Changes to an antibody Fv modelled against a Synechococcus cyclic nucleotide-binding domain

The target is a cyclic nucleotide-binding domain (cNMP-BD) protein from an unclassified Synechococcus.

Target sequence (residues cited without a prefix): MLPPSTLPTPVELFADQQDGDLLTYPTGGLVFRVGDPVDAIYALQRGMVELSTEGEPGKLRYSAGEIFSYEDLAGSRLVHSHDATALTPVEVVRLPKARFVELILRHPTIVLALLERQHSRLREQRLEARHYY

Starting Fv (heavy chain H: and light chain L:, each numbered sequentially): VH: EVQLQESGPSLVKPSQTLSLTCSVTGDSITSRDWSWIRKFPGNKLEYMGYISYRGSTNYHPSLKSRISITRDTSKNQYYLQLNSVTTEDTATYYCARYEFEYWGQGTSVTVSS VL: DIVLTQSPATLSVTPGDSVSLSCRASQSIGVAVHWYQQKSHESPRLLIKYADERESGIPSRFSGSGSGTDFTLSINSVETEDFGMYFCQQLASDVYTFGGGTKLEIK

Here is the predicted structure of the unmutated complex.
């Protein structure tokens, strides 16, 4: 039998960082809103978060073991383009942008592997939405 | 692959404490939240509670006075204790990882004199 | 407290039939519903997450729909391996209530 995976979960990685904050949201709670400053990345421990904006037909959903908000950070946006809404009770670890940049510099291969896995799932989700046309 | 296995006694006397172990392989118990669920005769499922990746707990309100969920991270195990059992606690007990995609095989527990 | 009511309690069908199983919540839960199959002497098997997302490895004949209070699990062309119990579960609150189940049995 092969050993267990050595790739950490996003929550394990973020929670080990200084300023990694545990936050909870009730169902219907907003993690952030359109227009809020882009200042953190989130690792989802429990529940489901949906990113949405007025008039957009598709929706992006994130569940336990995933990260969100990194697309706004990667796109160098100053403010969020979507609401992030808890569809269930949610627990996240919030990591400030500066700490995330430091994490990338220290552990670039691990961070890139986690983001690549995440991106592949989101691409599949968008392709499934197109199949409804 | 993530695997969970329950172990413990199959027979417990009324008023005693039921103690069960969930052994986890293929994942670290610090990576997720871990739950106990039971199924009564008559096919009724009841969520009992969880222990979080950091060791905090959340219990179903109807069980809060009798239930304790703990863990040993060095053994990659977590545990259920249910105090003051009655015949109404006779059930099959399951451990499961949040979001309930992985379940143990279940262990049948009878509470009888 | 959120109550989930599943109907019918028992559904008798011939393999090849298509069926729909109902789960009704006592208050709006958005899309926070999972569906499970449980065969005799087996653990519950997650089929559908969040009302309509099929879990990896689940056959395409299973599908879920609904939002708010009314949810449906559909099975197109029931196969002999599909007979057993089906449960819905709400995830809108930390008590994660299950429905009473629907038994799918051979006619």
């Amino acid at each position: 039998m092969l050993p267990p995976s050595t790739l950490p979960t996003p929550v394990e990685l973020f929670a080990d960082q200084q300023d990694g904050d545990l936050l909870t949201y009730p169902t219907g709670g907003l993690v952030f809103r359109v227009g809020d400053p882009v200042d953190a990345i989130y690792a989802l421990q429990r529940g489901m978060v949906e990113l949405s904006t007025e008039g957009e037909p598709g929706k992006l959903r994130y569940s336990a073991g995933e990260i969100f908000s990194y697309e706004d950070l990667a796109g160098s946006r100053l403010v969020h383009s979507h609401d992030a809404t808890a569809l269930t009770p949610v627990e996240v670890v919030r990591l400030p942008k500066a700490r995330f940049v430091e994490l990338i510099l220290r552990h670039p291969t691990i961070v890139l592997a986690l983001l690549e896995r995440q991106h592949s799932r989101l691409r599949e989700q968008r392709l499934e939405a197109r199949h409804y046309y | 692959e993530v695997q969970l296995q329950e172990s413990g006694p199959s027979l417990v006397k009324p008023s005693q404490t039921l103690s069960l172990t969930c052994s986890v392989t293929g994942d670290s118990i610090t990576s997720r939240d871990w739950s106990w669920i039971r199924k009564f005769p008559g096919n009724k499922l009841e969520y009992m509670g969880y222990i979080s990746y950091r060791g905090s707990t959340n219990y179903h309100p109807s069980l809060k006075s009798r239930i304790s969920i703990t863990r040993d991270t060095s053994k990659n195990q977590y545990y259920l204790q249910l105090n003051s059992v009655t015949t109404e606690d006779t059930a099959t007990y399951y451990c499961a990882r949040y979001e309930f995609e992985y379940w143990g095989q279940g262990t049948s527990v009878t509470v009888s004199s | 407290d959120i109550v989930l009511t599943q109907s019918p309690a028992t559904l008798s069908v011939t393999p090849g039939d298509s069926v729909s199983l109902s789960c009704r919540a006592s208050q709006s839960i958005g899309v926070a519903v999972h569906w499970y199959q449980q065969k005799s002497h087996e653990s519950p098997r997650l089929l559908i997450k969040y009302a309509d997302e099929r879990e990896s490895g689940i056959p395409s004949r299973f599908s879920g729909s609904g939002s708010g209070t009314d949810f449906t699990l559909s099975i197109n062309s029931v196969e002999t391996e599909d007979f057993g119990m089906y449960f819905c579960q709400q995830l809108a609150s930390d008590v994660y209530t299950f429905g009473g189940g629907t038994k799918l049995e051979i006619k």

All structures here are predictions, and every outcome is computed from their interfaces rather than measured.

Step 1. L:S93F scores below the starting design, which remains the baseline. This CDR-L3 position only grazes P89, in a target loop, whether it holds serine or phenylalanine. The large ring thus finds no new surface to cover, a possible cost that an added hydrogen bond from H:Y50 to R46 does not offset.

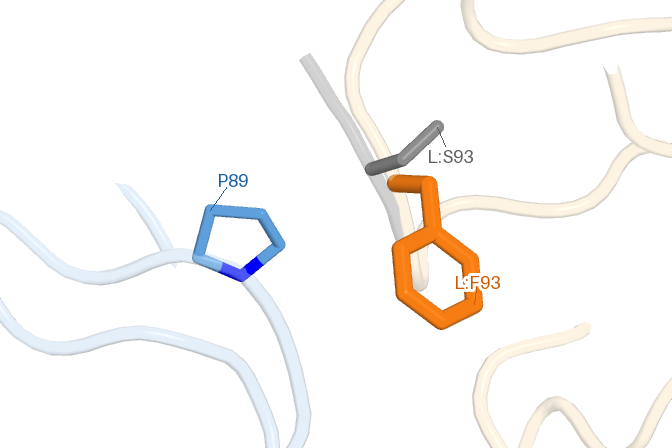
L:S93F beside P89, with the old side chain in gray, the new one in orange and the target in blue. Throughout, dashed lines are the polar contacts of just the one model drawn; only those that persist from model to model count as bonds in the text.

Step 2. L:D94E leaves the modelled interaction essentially unchanged and is not kept. Glutamate preserves the negative charge in CDR-L3 and reaches further, resting against P89 where aspartate only brushed it. H:R54 also settles against L22, but the extra packing brings no evident benefit.

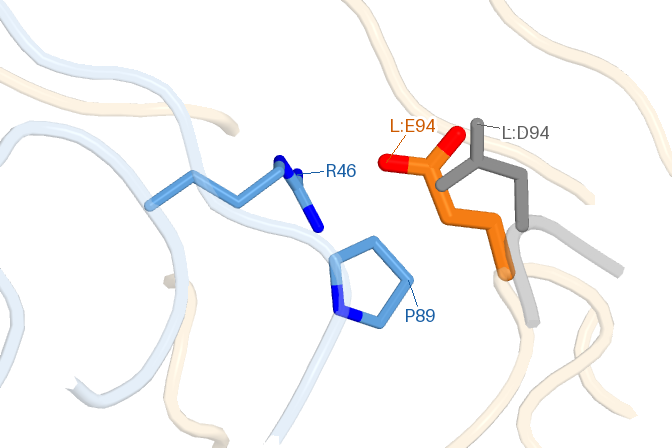
L:D94E with target residues R46 and P89.

Step 3. L:L91A+L:Y96L scores level with the baseline and is set aside. In CDR-L3, alanine 91 skims T88 and P89 as leucine did, while leucine 96 gives up the tyrosine's hydrogen bond and packing with R46. Elsewhere H:Y98 loses G47, H:Y53 gains a hydrogen bond to E91, and H:D33 no longer sits close to that like-charged glutamate. These gains and losses may cancel.

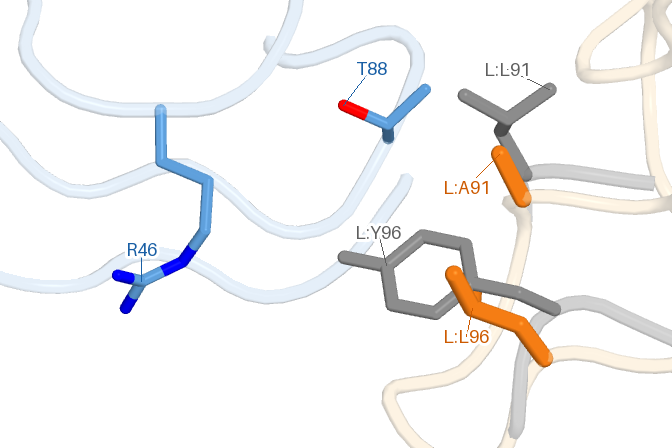
L:L91A+L:Y96L with target residues R46 and T88.

Step 4. With L:Y50G+L:S93D the modelled interaction gets stronger, and the pair becomes the baseline. The CDR-L2 tyrosine lay against M48 and T88; glycine gives up that packing, and its backbone hydrogen-bonds to R61 on a target strand. Removing the ring plausibly lets the loop approach the arginine. Aspartate 93 touches P89 as lightly as serine did, and this step alone cannot divide the credit.

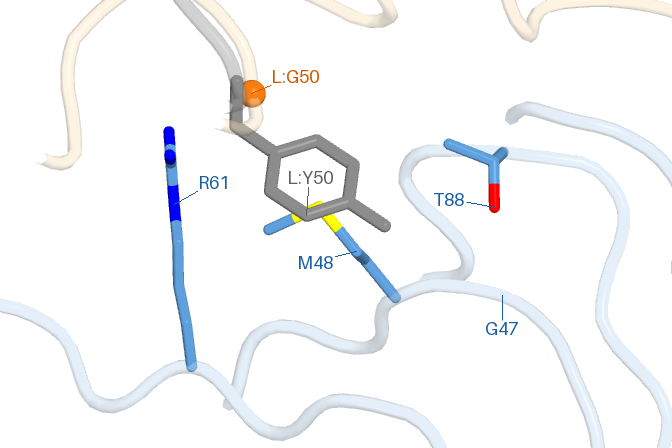
L:Y50G with target residues G47, M48, R61 and T88.

Step 5. L:L91K+L:Y96W scores far below the baseline and is dropped. L:L91 now packs against T88, whereas lysine only skims T27, T88 and P89. Tryptophan 96 loses even the tyrosine's light touch on R46. A poorly accommodated charge or an oversized ring could be responsible, and a new salt bridge from L:E53 to R61 does not rescue the pair.

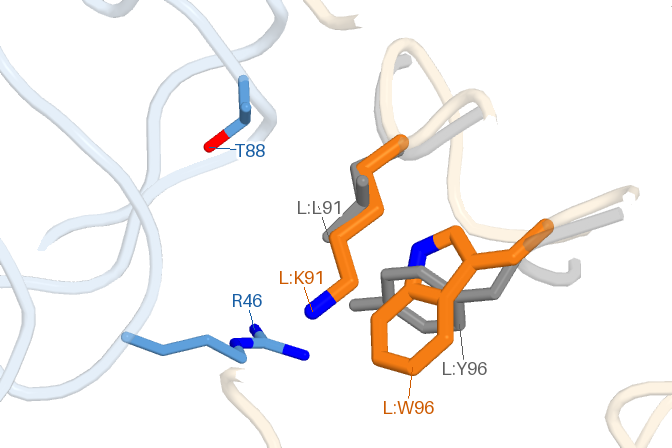
L:L91K+L:Y96W with target residues R46 and T88.

Step 6. The modelled interaction gets weaker with L:G50Y+L:L91A, so the baseline stands. The restored tyrosine covers M48 and T88 again at the expense of the backbone hydrogen bond to R61. Alanine is too short to keep the leucine's packing on T88, and H:E99 comes away from A64, although L:E53 pairs with R61. Either change could account for the decline.

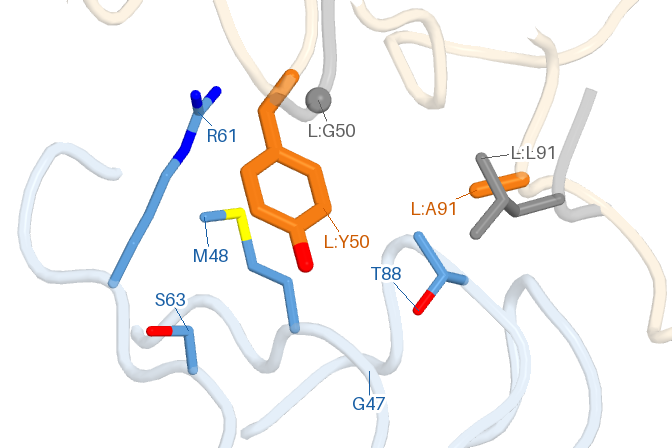
L:G50Y+L:L91A with target residues including M48, R61 and T88.

Step 7. H:D33Y+L:V31L makes the modelled interaction much weaker and is discarded. In CDR-H1, aspartate 33 forms a salt bridge with R46. Tyrosine instead lies against the arginine and hydrogen-bonds to E91, while H:Y50 loses its own packing on R46. CDR-L1 position 31 meets L87 with either valine or leucine, so the lost charge pairing is the likelier cause, though it is not isolated.

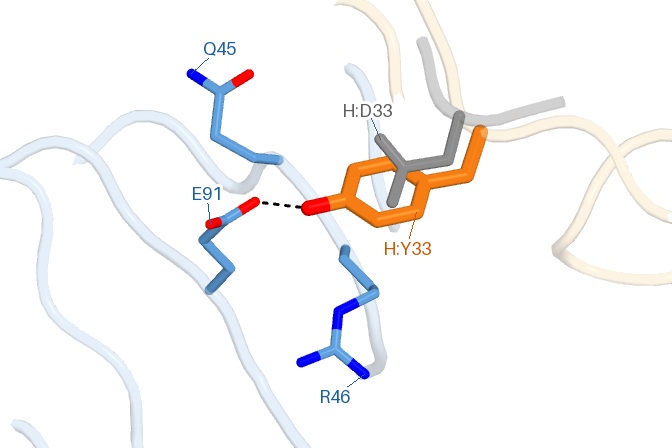
H:D33Y with target residues Q45, R46 and E91.

Step 8. H:E99S falls far below the baseline and is not retained. The CDR-H3 glutamate packs against A64 in a target loop, while the short serine keeps no stable contact. Reach appears to matter here, although the removal of a negative charge may also contribute. The bridge between L:E53 and R61 appears again without making up the loss.

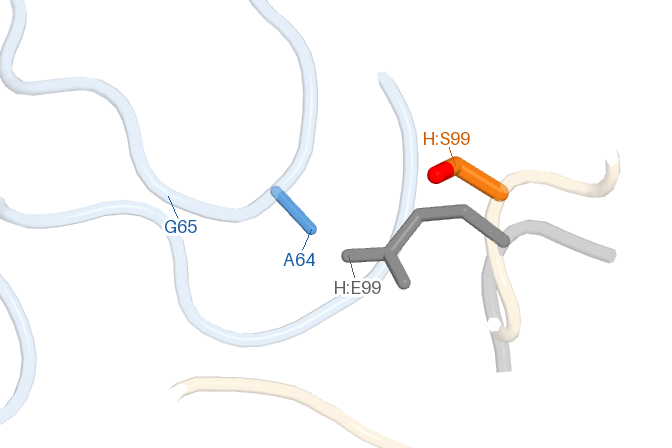
H:E99S with target residues A64 and G65.

Step 9. H:Y98H scores above the baseline and is carried forward. Tyrosine at this CDR-H3 position packs against R46 and G47, whereas histidine retains only R46. A smaller polar ring may fit more comfortably beside the arginine, but the contacts alone do not explain the gain.

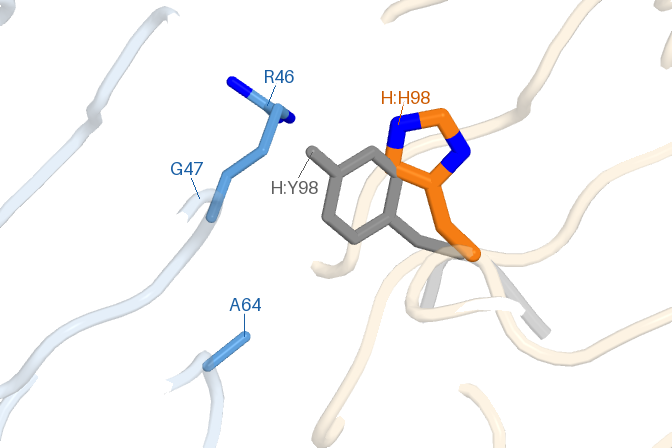
H:Y98H with target residues R46, G47 and A64.

Step 10. H:S31T+L:D52N makes no appreciable difference to the modelled interaction, and the baseline is unchanged. Threonine in CDR-H1 rests against the helix residue E12 just as serine does. In CDR-L2, the neutral asparagine exchanges the aspartate's salt bridges with K59 and R61 for a hydrogen bond to R61. That charge seems dispensable, unless the threonine masks its loss.

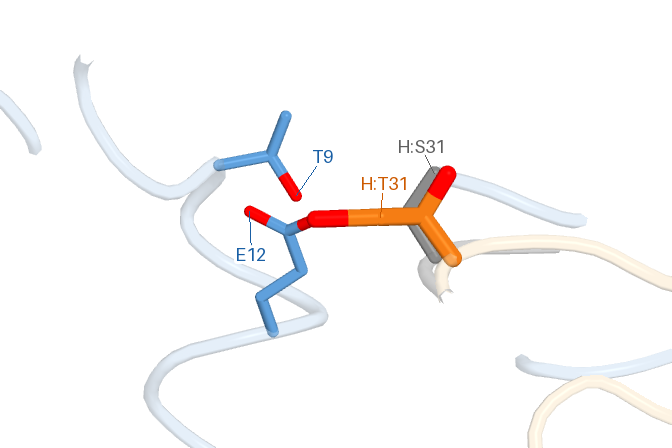
H:S31T with target residues T9 and E12.

Step 11. Under H:S52F the modelled interaction gets much weaker, and the change is dropped. The CDR-H2 serine lies just within reach of R46, and phenylalanine makes only glancing contact with R46 and E91. Its bulk seems to disturb its neighbours: H:Y53 loses its hydrogen bond to E91, and H:D33 ends up near that same negative charge. A new salt bridge from L:D94 to R46 does not compensate.

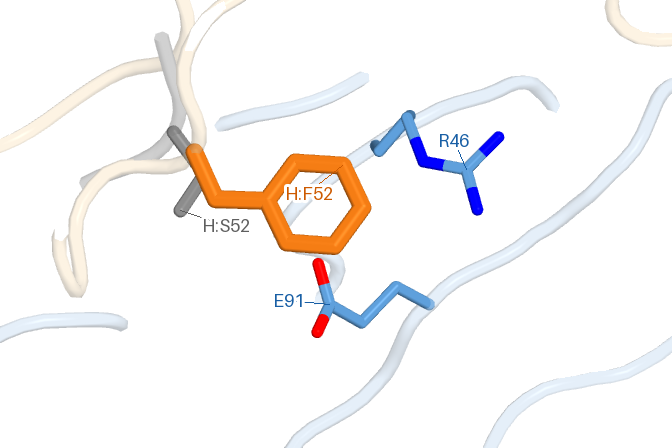
H:S52F with target residues R46 and E91.

Step 12. H:Y53W+L:L91K scores about the same as the baseline and is not adopted. Like tyrosine, the CDR-H2 tryptophan packs against A15 and Q45 and hydrogen-bonds to E91; it trades packing on E91 for the hydrophobic V11 and V93. H:S31 switches from packing on E12 to hydrogen bonding with it, and both H:S31 and H:D33 bond to Q45. Lysine 91 keeps the T88 contact this time, suggesting that lysine alone does not explain step 5.

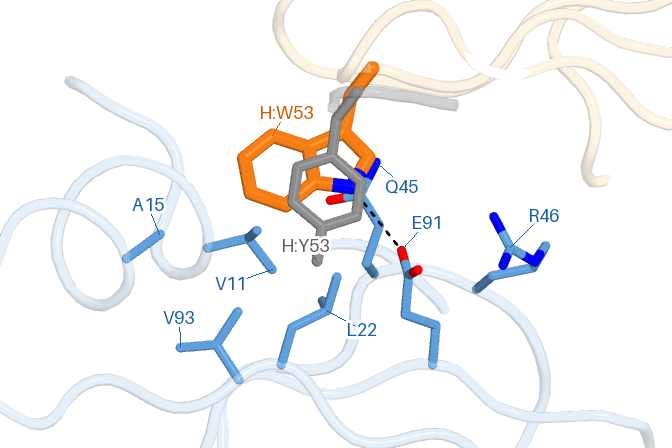
H:Y53W with target residues including V11, A15, Q45, E91 and V93.

Step 13. H:S31N+L:K49Y scores far below the baseline and is discarded. Asparagine loses the serine's contact with E12. The framework lysine lightly touches M48, R61 and S63, while tyrosine holds no lasting contact. The Fv shifts on the target and L:L91 leaves T88. Either larger side chain might force the move, and the lost contacts could be its consequence as much as its cause.

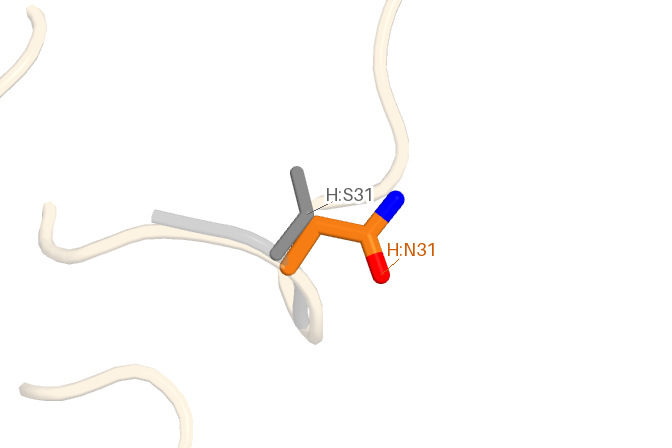
H:S31N with the old binder overlaid on the new pose, where no target residue is near enough to be drawn.

Step 14. With H:S52T+L:A32N the modelled interaction gets far weaker, and the baseline is retained. Beforehand, the CDR-H2 serine grazes R46 and the CDR-L1 alanine grazes L87 and T88. Afterwards the Fv cannot be placed reliably, so no new contacts can be assigned. Both changes enlarge small residues at the interface, which suggests crowding at one or both sites.

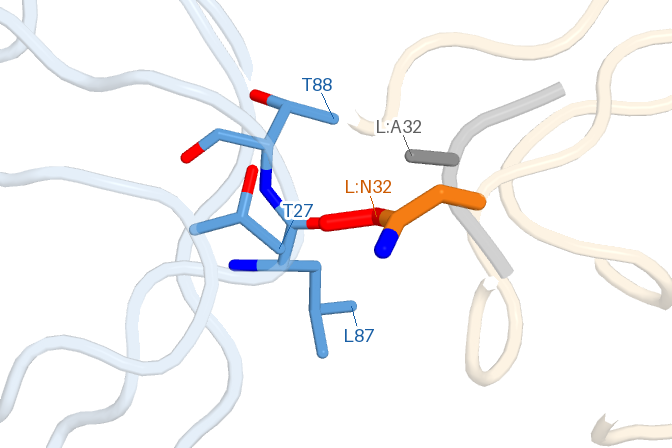
L:A32N with target residues T27, L87 and T88.

Step 15. L:L91F scores below the baseline and is not kept. Phenylalanine packs against T88 as leucine does, and H:E99 even gains a hydrogen bond to the G47 backbone. The rigid ring may fit CDR-L3 less well, but the contacts offer no clear reason.

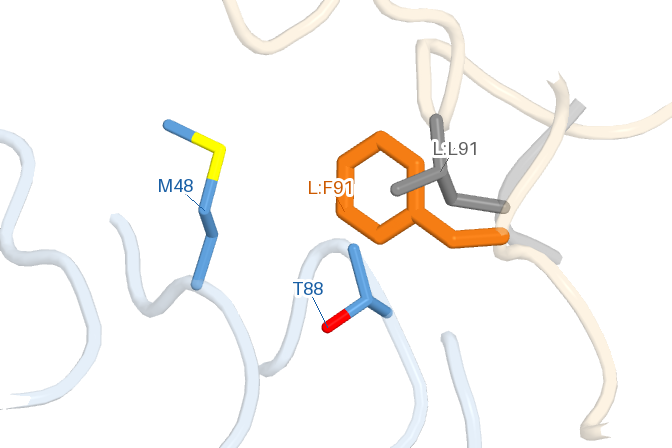
L:L91F with target residues M48 and T88.

Step 16. L:G50Y weakens the modelled interaction, leaving the baseline in place. Tyrosine again replaces the backbone hydrogen bond to R61 with packing on M48 and T88, and L:L91 loses its hold on T88. New contacts from H:D33 to Q45, H:Y53 to V11 and L:D94 to P89 do not recover the difference. Because L:D93 is retained, this reversal shows that the glycine from step 4 helps in its own right.

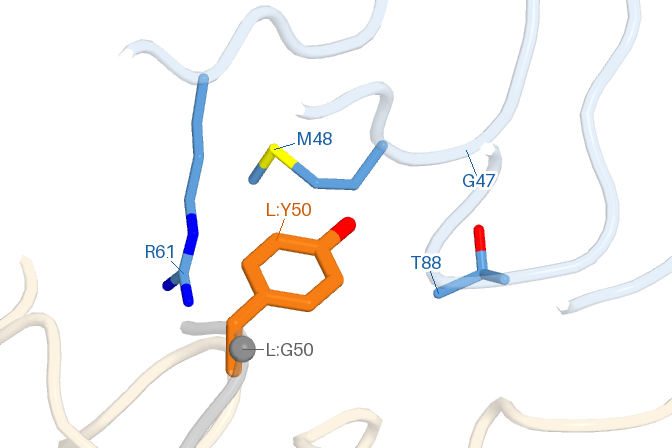
L:G50Y with target residues G47, M48, R61 and T88.

The best design overall is the baseline from step 9, carrying L:Y50G+L:S93D+H:Y98H. It scores far above the starting design, and its interface is predicted with confidence.

Final sequence: VH: EVQLQESGPSLVKPSQTLSLTCSVTGDSITSRDWSWIRKFPGNKLEYMGYISYRGSTNYHPSLKSRISITRDTSKNQYYLQLNSVTTEDTATYYCARHEFEYWGQGTSVTVSS VL: DIVLTQSPATLSVTPGDSVSLSCRASQSIGVAVHWYQQKSHESPRLLIKGADERESGIPSRFSGSGSGTDFTLSINSVETEDFGMYFCQQLADDVYTFGGGTKLEIK

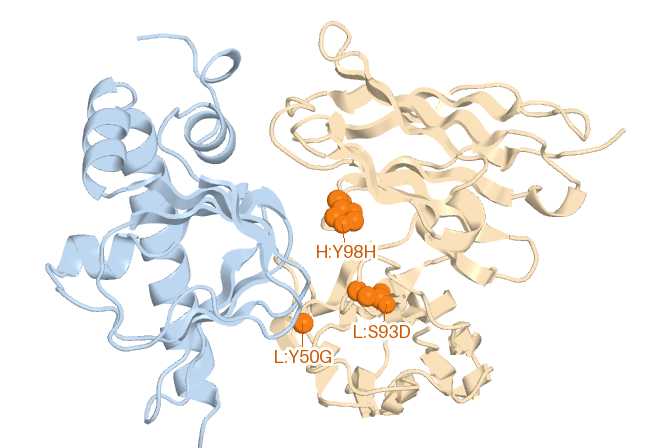
The whole final complex, with the target in pale blue, the binder in pale orange and side chains that differ from the start as orange spheres.

The predictions favor a heavy chain organised around R46, with an aspartate at H:33 for the salt bridge, a tyrosine at H:50 for packing and hydrogen bonding, and histidine over tyrosine at H:98. Nearby, H:53 suits an aromatic residue that can cover A15 and Q45 and donate a hydrogen bond to E91. H:31 meets E12 with a small hydroxyl side chain. At A64 and G65, the contacts come from H:R32 and H:E99, the latter strongly preferred to serine.

On the light chain, the predictions favor glycine at L:50, whose backbone meets R61. The acidic L:D52 and L:E53 complement the basic K59 and R61, although the charge at L:52 may be optional. The target loop at L87 and T88 takes aliphatic packing from L:V31 and L:L91, and the L:A92 backbone bonds to T27.

The clearest things to avoid are tyrosine at L:50, serine at H:99, and phenylalanine at H:52, L:91 or L:93. Paired changes also caution against removing the H:33 charge or enlarging L:32, L:49 or L:96. Added bulk and added contacts do not reliably raise predicted affinity here, whereas both retained steps replace a tyrosine with something smaller.